The target is an HTH hxlR-type domain-containing protein from Streptomycetaceae.

Target sequence: MEVISGKWKVLVLWALRDQARRFGDLRRQVPGVSEKVLIQQLRELEADGIVLRETYDEAPLRVEYSLTEDGLALELALRPLGAWGRGRLPVQASDAS

Starting antibody Fv, numbered sequentially along each chain: VH: DVKLVESGGGLVKLGGSLKLSCAASGFDIRLARLSWVRQTPEKRLELVAVILQQYDETYYPDTVKGRFTISRDNAQNTLYLQMSSLKSEDTALYYCARIVYIPGRSVWYWGQGTTLTVSS VL: DVVMTQTPLSLPVSLGDQASISCRSSQSLVDDYGENKLHWYLQKPGQSPKLLIYKGSNRASGVPDRFSGSGSGTDFTLKISRVEAEDLGVYFCSQVLTPLITFGGGTKLEIK

Backbone model:
């Protein structure tokens, strides 16, 4: 449970479920997160063995984030919980104004 | 219980082709990072193909790029290495390997290997 | 591809001697966190390679303290302070900075 504390970590796992992403793309996939918060969340997920950060030899040097095998297993285990939680959130209809 | 069992090695002539198989059990290869690593008679190790977990992105060293193709069949839990245009320097013991990343390091799970001999 | 150059390729020693193995990479292995993405492995006869040292200097679980790793950037060293018979095998350095992991040429440690 400590590994998945906080909404940002769940959103990061979701964003990385099917491809590796550079930091900028990952930030776009996690709406509302600040750069500082995302950096910290990624460092914590790396330290927990959930996220892998790899460097590619090109100019400029490309860094990408992906899920480890454990990270993929965790993301799959969390999908039913995420769907349950989304179903409970109220949705403000814009046309009802 | 993790197992990796390679098969399909043998004697092949220069310029020939061969497909290696690796039967995996005890884990889901869709979630795993998998590779083929060869060990030459001189005991040099070379990763000749890697396939990334879930996404199927692949990487090859320049020594085999364009000649070797890694693939997997998730339904049969089996990894493959298709090799073509074989050269004498491709003679080696070929291992199937699973790479597990944990904080700060990687843990390798190796099969027993299958031998490819390329003859003139 | 990142080229790993390992010396010597053969290292005969007497039991109790110190052994030293050098590994040089074609590019820096320091990531943007300042960590060295270099590991050392031992392959004993008839076995698969096993991790000894990770991130240049950290001993893996169960590895005796007579093994030590040092170095940074492009130049790394593995030392065995007192060689024992169980240390026989082939030692490999490996860069793990990139997905295309590459190995040094190996050092065969032999007891005279």
């Amino acid at each position: 449970m400590e590994v998945i504390s906080g909404k940002w970590k769940v959103l990061v796992l979701w964003a990385l479920r099917d491809q590796a992403r550079r930091f900028g793309d990952l930030r776009r996939q996690v709406p509302g997160v600040s750069e500082k918060v995302l950096i910290q969340q990624l460092r914590e997920l790396e330290a927990d063995g959930i996220v892998l950060r790899e460097t590619y030899d090109e100019a400029p040097l490309r860094v990408e984030y992906s899920l480890t095998e454990d990270g993929l297993a965790l993301e799959l285990a969390l999908r039913p919980l995420g769907a349950w939680g989304r179903g409970r959130l109220p949705v403000q209809a814009s046309d009802a104004s | 219980d993790v197992k990796l069992v390679e098969s399909g090695g043998g004697l092949v002539k220069l310029g020939g082709s061969l497909k290696l198989s690796c039967a995996a059990s005890g884990f889901d290869i869709r979630l795993a990072r998998l590779s083929w690593v060869r060990q030459t008679p001189e005991k040099r190790l070379e990763l000749v193909a890697v396939i990334l977990q879930q996404y199927d992105e692949t990487y090859y060293p320049d020594t085999v790029k364009g000649r070797f193709t890694i693939s997997r069949d998730n339904a049969q839990n089996t990894l493959y290495l298709q090799m073509s245009s074989l050269k004498s320097e491709d003679t080696a013991l070929y291992y199937c390997a699973r790479i597990v990343y944990i904080p700060g390091r990687s843990v390798w799970y190796w099969g027993q290997g299958t031998t490819l001999t390329v003859s003139s | 591809d990142v080229v790993m150059t390992q010396t010597p390729l053969s290292l005969p020693v007497s039991l109790g001697d110190q052994a030293s193995i050098s590994c040089r990479s074609s590019q820096s292995l320091v990531d943007d966190y300042g960590e060295n993405k270099l590991h050392w492995y031992l392959q004993k006869p008839g076995q698969s390679p096993k991790l000894l040292i990770y991130k240049g200097s950290n001993r893996a679980s169960g590895v005796p303290d007579r093994f030590s790793g040092s170095g940074s950037g492009t130049d790394f060293t593995l030392k065995i302070s007192r060689v024992e018979a169980e240390d026989l095998g082939v030692y490999f350095c490996s860069q793990v900075l990139t997905p295309l992991i590459t190995f040094g040429g190996g050092t065969k440690l032999e007891i005279k």

All structures and changes in binding described here were computed, and none has been checked by experiment.

The first mutant, heavy Tyr101His in CDR-H3, left predicted affinity about the same. Tyrosine lay against target Leu52, and histidine did likewise, which suggested that a smaller ring could cover this hydrophobic strand residue equally well. The substitution was not kept.

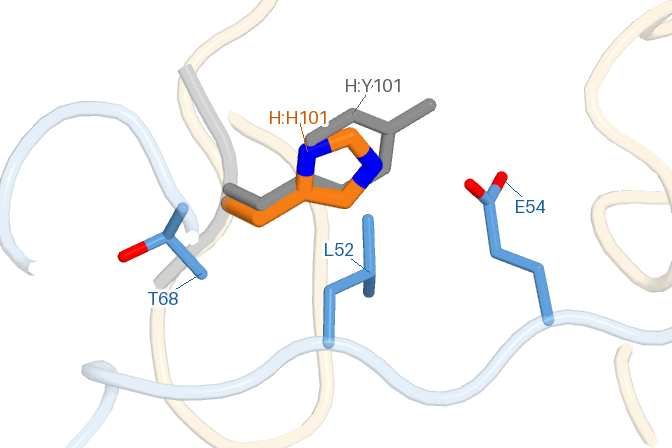
Heavy Tyr101His beside target Leu52, Glu54 and Thr68, with the old side chain in gray, the new one in orange and target residues in blue. These views use one predicted model apiece and draw its polar contacts as dashes; the description keeps to bonds found in a majority of the models.

Heavy Tyr55Trp + light Asp31Asn was predicted to bind more weakly than the starting design. In CDR-H2, tryptophan rested against the target loop residues Asp18 and Gln19, as tyrosine had. In CDR-L1, the neutral asparagine gave up the aspartate's salt bridge to target Arg53, while light Thr98 gained a contact with target Asp57. The lost charge pair was a plausible cause, but this mutant alone could not separate the two substitutions.

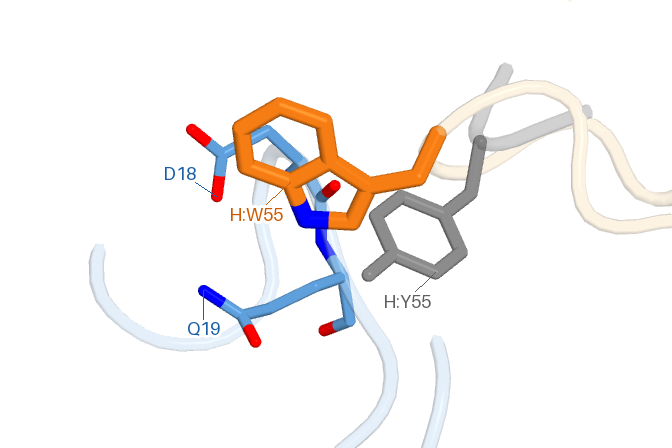
Heavy Tyr55Trp, from the double mutant, beside target Asp18 and Gln19.

With heavy Leu31Tyr in CDR-H1, computed binding went down. Leucine had fitted against Leu72, Ala73 and Leu76, a hydrophobic patch on a target helix. Tyrosine reached both leucines but lost Ala73, so its long, flat ring probably matched the patch less well than a branched aliphatic chain.

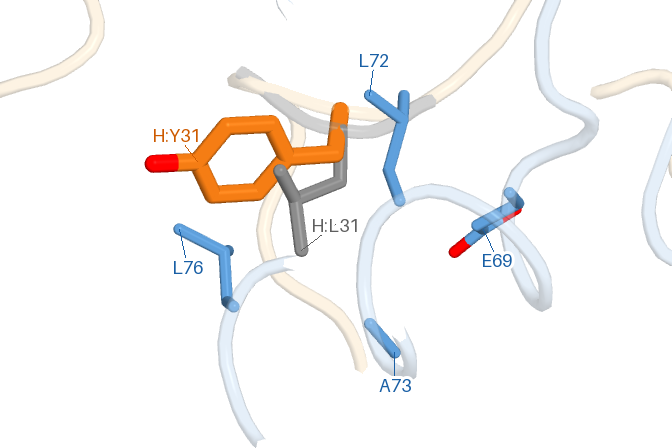
Heavy Leu31Tyr with target Leu72, Ala73 and Leu76.

Heavy Tyr55Trp on its own made no appreciable difference to predicted affinity and was not retained. The larger ring kept the contacts with target Asp18 and Gln19 and extended to Ala20, without evident benefit. This pointed to light Asp31Asn, and its missing salt bridge, as the likely liability in the earlier double mutant.

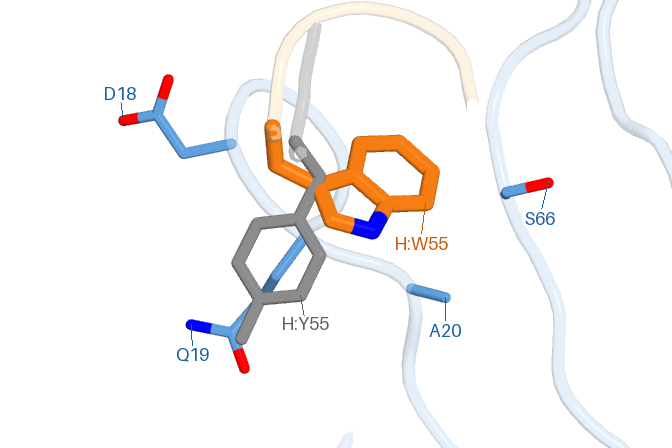
Heavy Tyr55Trp with target Asp18, Gln19 and Ala20.

Heavy Ala32Glu in CDR-H1 was predicted to destabilize the complex greatly. Alanine had only grazed target Glu69, and the mutant could not be placed reliably on the target. A longer, negative side chain may have crowded this spot and repelled Glu69, the salt-bridge partner of heavy Arg98.

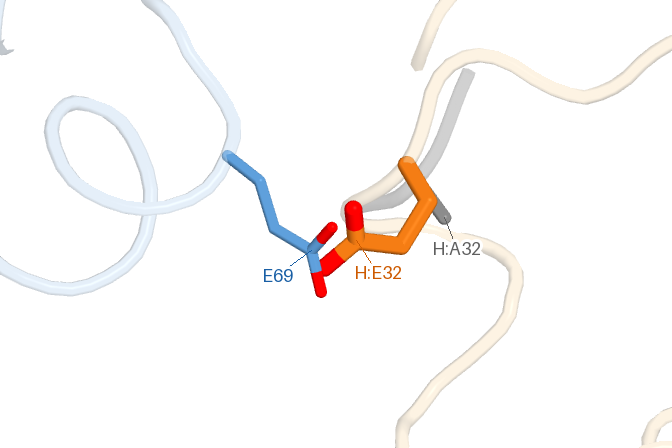
Heavy Ala32Glu, laid onto the earlier design's pose, near target Glu69.

Computed binding fell sharply with heavy Tyr101Asp. The tyrosine ring had covered target Leu52, whereas the aspartate mutant gave no dependable binding geometry. Since histidine was tolerated here, the likely problem was the exchange of a ring for a short, charged group, which is costly to bury against a leucine.

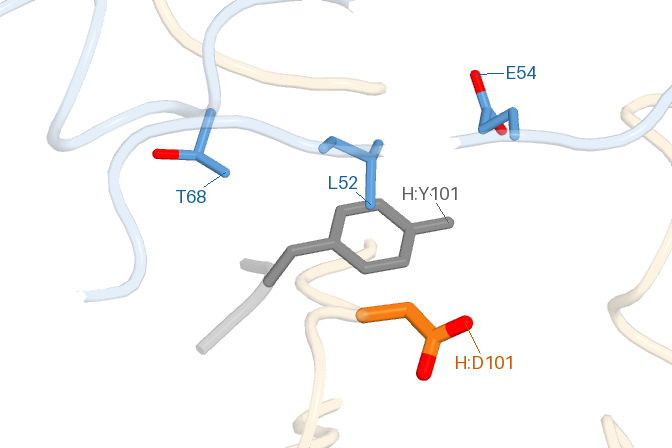
Heavy Tyr101Asp with target Leu52, Glu54 and Thr68.

Heavy Gln54Asn + light Ile101Val was expected neither to help nor to hurt. The shorter amide in CDR-H2 preserved both the hydrogen bond to the backbone of target Arg17 and the contact with target Leu72. In CDR-L3, neither isoleucine nor valine engaged the target consistently. These conservative substitutions were set aside.

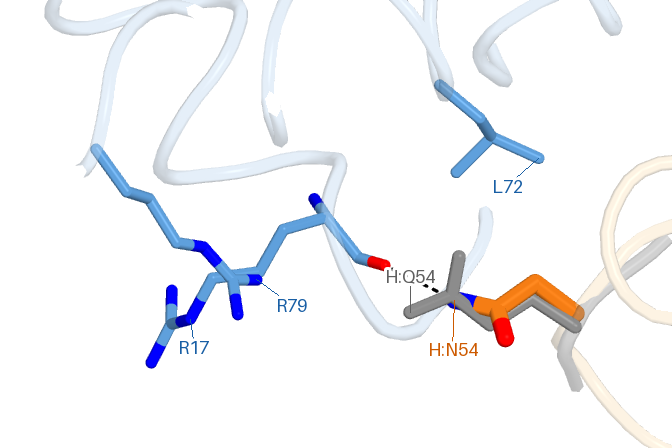
Heavy Gln54Asn with target Arg17, Leu72 and Arg79.

Predicted affinity decreased with heavy Leu31Val. Valine held on to target Leu72 but no longer reached Ala73 or Leu76. Hydrophobic character alone was apparently insufficient, and the side chain also needed the length to span the patch.

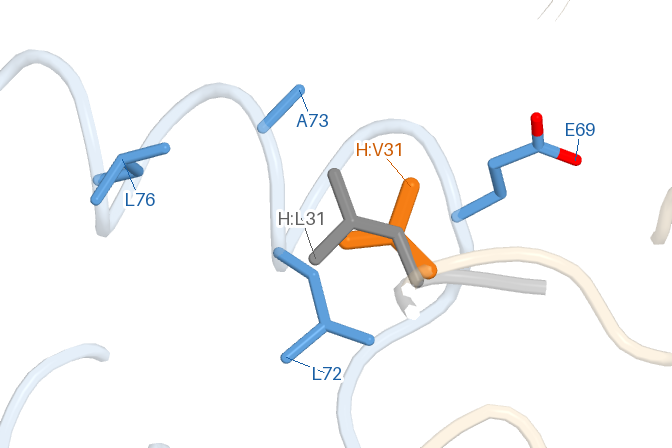
Heavy Leu31Val with target Leu72, Ala73 and Leu76.

Heavy Tyr59Pro in CDR-H2 left computed binding essentially unchanged. Tyrosine had leaned on target Tyr56, and proline made no lasting contact in its place, so that aromatic pairing seemed dispensable. The starting sequence remained the best design so far.

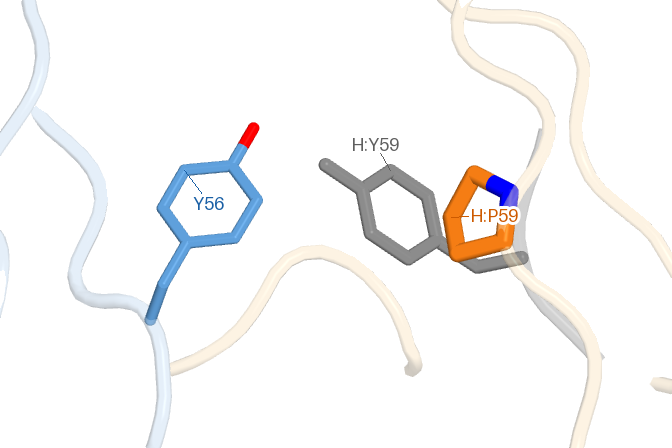
Heavy Tyr59Pro near target Tyr56.

The heavy Glu57Arg mutant, also in CDR-H2, was predicted to bind more tightly. Glutamate had found no stable partner, but arginine lay against target Tyr56 and formed a salt bridge with target Glu64. Reversing the charge appeared to suit these strand residues, because arginine can present a flat surface to an aromatic ring while pairing with a carboxylate. This mutant became the best design so far.

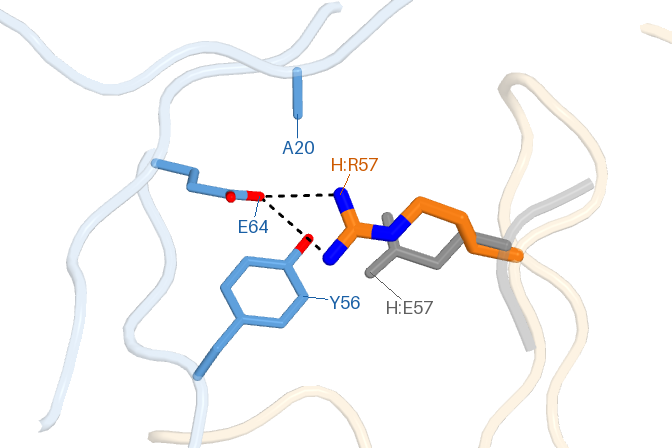
Heavy Glu57Arg with target Ala20, Tyr56 and Glu64.

On this new background, heavy Leu31Asn was expected to hurt binding. Asparagine retained only target Leu72 from the helical patch. New contacts elsewhere, from heavy Gln54 to the backbone of target Leu67 and from heavy Pro103 to target Asp48, did not compensate. Like tyrosine and valine, asparagine lost target Ala73, supporting the inference that leucine's fit across the whole patch mattered.

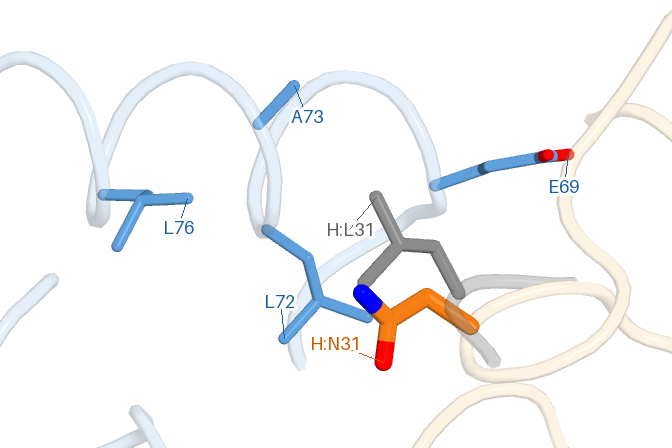
Heavy Leu31Asn with target Leu72, Ala73 and Leu76.

Heavy Tyr55His was predicted to bind about as tightly as the best design so far and was not adopted. Histidine stayed against target Asp18 and Gln19 and added hydrogen bonds to their backbone. Such bonds may yield little when they merely replace bonds to water.

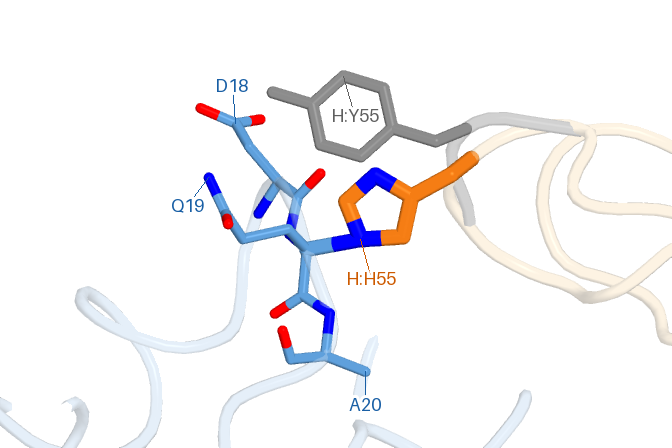
Heavy Tyr55His with target Asp18, Gln19 and Ala20.

With heavy Tyr55Asp, predicted affinity increased. Where tyrosine had pressed against target Asp18 and Gln19, aspartate only brushed Asp18 and Ala20, and neighboring heavy Gln54 gained a hydrogen bond to the backbone of target Leu67. These contacts did not clearly explain the gain, particularly with one aspartate now near another, but a ring was evidently unnecessary here. Heavy Asp55 was carried forward with Arg57.

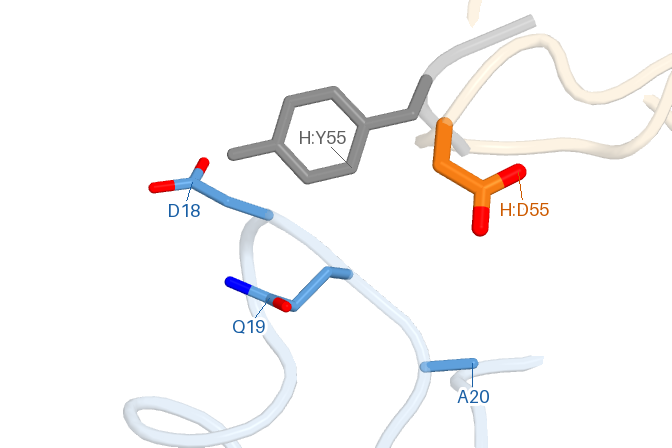
Heavy Tyr55Asp with target Asp18, Gln19 and Ala20.

Heavy Gln54Gly + heavy Tyr101His was predicted to stabilize the complex further. In the best design so far, glutamine had hydrogen-bonded to the backbone of target Leu16 and Leu67 and rested against Gln19 and Leu72. Glycine merely skimmed target Asp18 and Leu72, while histidine maintained the ring contact with target Leu52.

The contacts offered no obvious reason for the improvement. The earlier neutral result for heavy Tyr101His hinted that glycine mattered, perhaps by letting CDR-H2 adopt a less strained backbone. However, the background had changed and glycine was never tested alone, so the credit belonged to the pair. Both substitutions were kept.

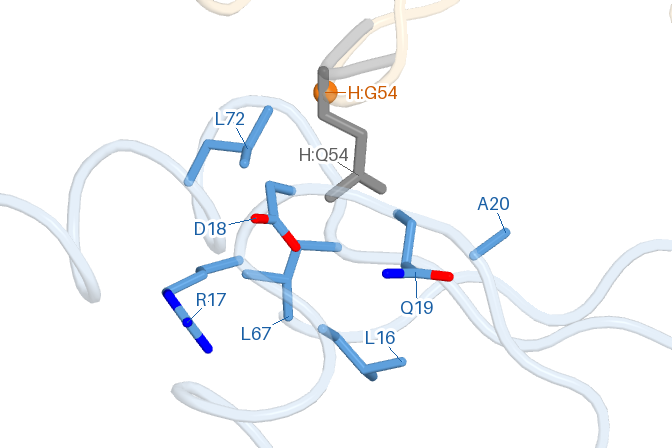
Heavy Gln54Gly with target Leu16, Asp18, Gln19, Leu67 and Leu72.

Heavy Ala32Val caused a large decrease in predicted affinity. Valine made fuller contact with target Glu69 than alanine had, but adjacent heavy Leu31 lost its contact with target Ala73. The added bulk may have displaced CDR-H1 from the helix. Because both glutamate and uncharged valine fared badly, limited space was the simplest shared explanation.

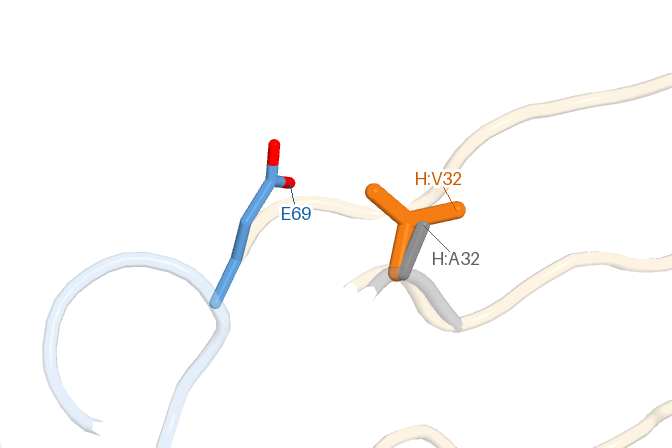
Heavy Ala32Val near target Glu69.

Computed binding went down with heavy Leu52Ile + heavy Asp55Asn, both in CDR-H2. Isoleucine lost leucine's faint contact with target Tyr56, and asparagine, like aspartate, stayed at the fringe of target Asp18, Gln19 and Ala20. Either the altered branching or the lost charge could have been responsible, and such small contact changes did not settle the matter.

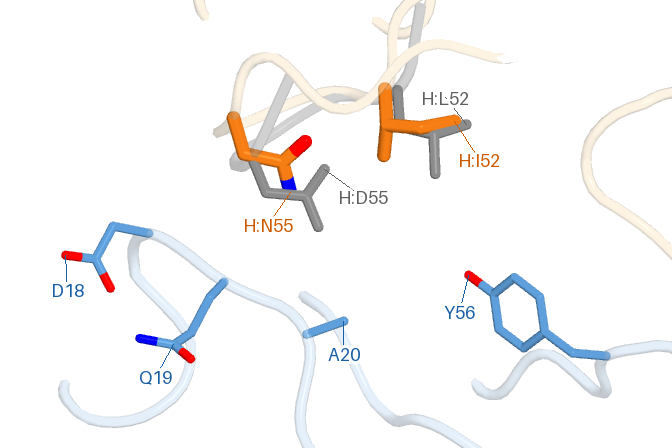
Heavy Leu52Ile + heavy Asp55Asn with target Asp18, Gln19, Ala20 and Tyr56.

Heavy Arg33Ile in CDR-H1 was predicted to bind far more weakly. Arginine had formed a salt bridge with target Glu54, and the mutant had no well-defined position on the target. Isoleucine offers neither the reach nor the charge for that pairing, which probably served as an anchor.

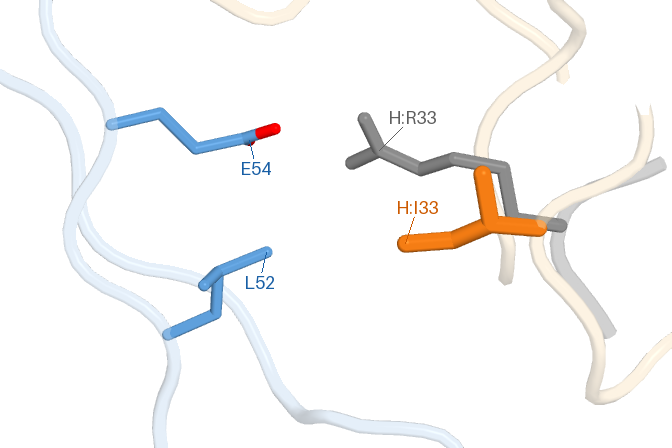
Heavy Arg33Ile with target Leu52 and Glu54.

The best design overall carried heavy Gln54Gly + Tyr55Asp + Glu57Arg + Tyr101His and an unchanged light chain. It was predicted to bind far more tightly than the starting design, and its interface was modeled with confidence.

Final sequence: VH: DVKLVESGGGLVKLGGSLKLSCAASGFDIRLARLSWVRQTPEKRLELVAVILQGDDRTYYPDTVKGRFTISRDNAQNTLYLQMSSLKSEDTALYYCARIVHIPGRSVWYWGQGTTLTVSS VL: DVVMTQTPLSLPVSLGDQASISCRSSQSLVDDYGENKLHWYLQKPGQSPKLLIYKGSNRASGVPDRFSGSGSGTDFTLKISRVEAEDLGVYFCSQVLTPLITFGGGTKLEIK

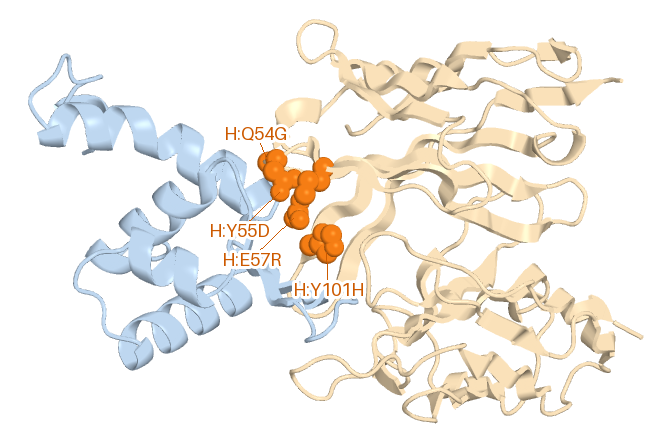
The whole final complex, with the target in pale blue, the binder in pale orange and side chains that differ from the start as orange spheres.

Against this target, the predictions favored complementary charges around closely fitted hydrophobic contacts. Heavy Arg33, Arg57 and Arg98 paired with target Glu54, Glu64 and Glu69, respectively, and heavy Arg57 was favored even though it ended up near target Arg62. The helical patch at target Leu72, Ala73 and Leu76 was best served by leucine at heavy 31, with a small alanine at heavy 32. Target Leu52 accepted either a tyrosine or a histidine ring at heavy 101. Beside the target loop from Asp18 to Ala20, the preferred design had compact residues, heavy Asp55 and Gly54, the latter tested only together with His101.

Several other contacts were never varied. Heavy Gln53 hydrogen-bonded to the backbone of target Leu67, heavy Pro103 lay against target Ala47 and Gly49, and light Pro99 met target Tyr56. Light Asp32 formed a salt bridge with target Arg53, and light Tyr33 engaged target Glu46 and Arg53. An acid also seemed worth keeping at light 31, although its salt bridge was not among the final contacts.

The predictions argued most strongly against enlarging heavy Ala32, placing aspartate at heavy 101 or giving up the salt bridge of heavy Arg33. They gave no general advantage to more contact, and instead favored side chains whose size and charge suited their own part of the target.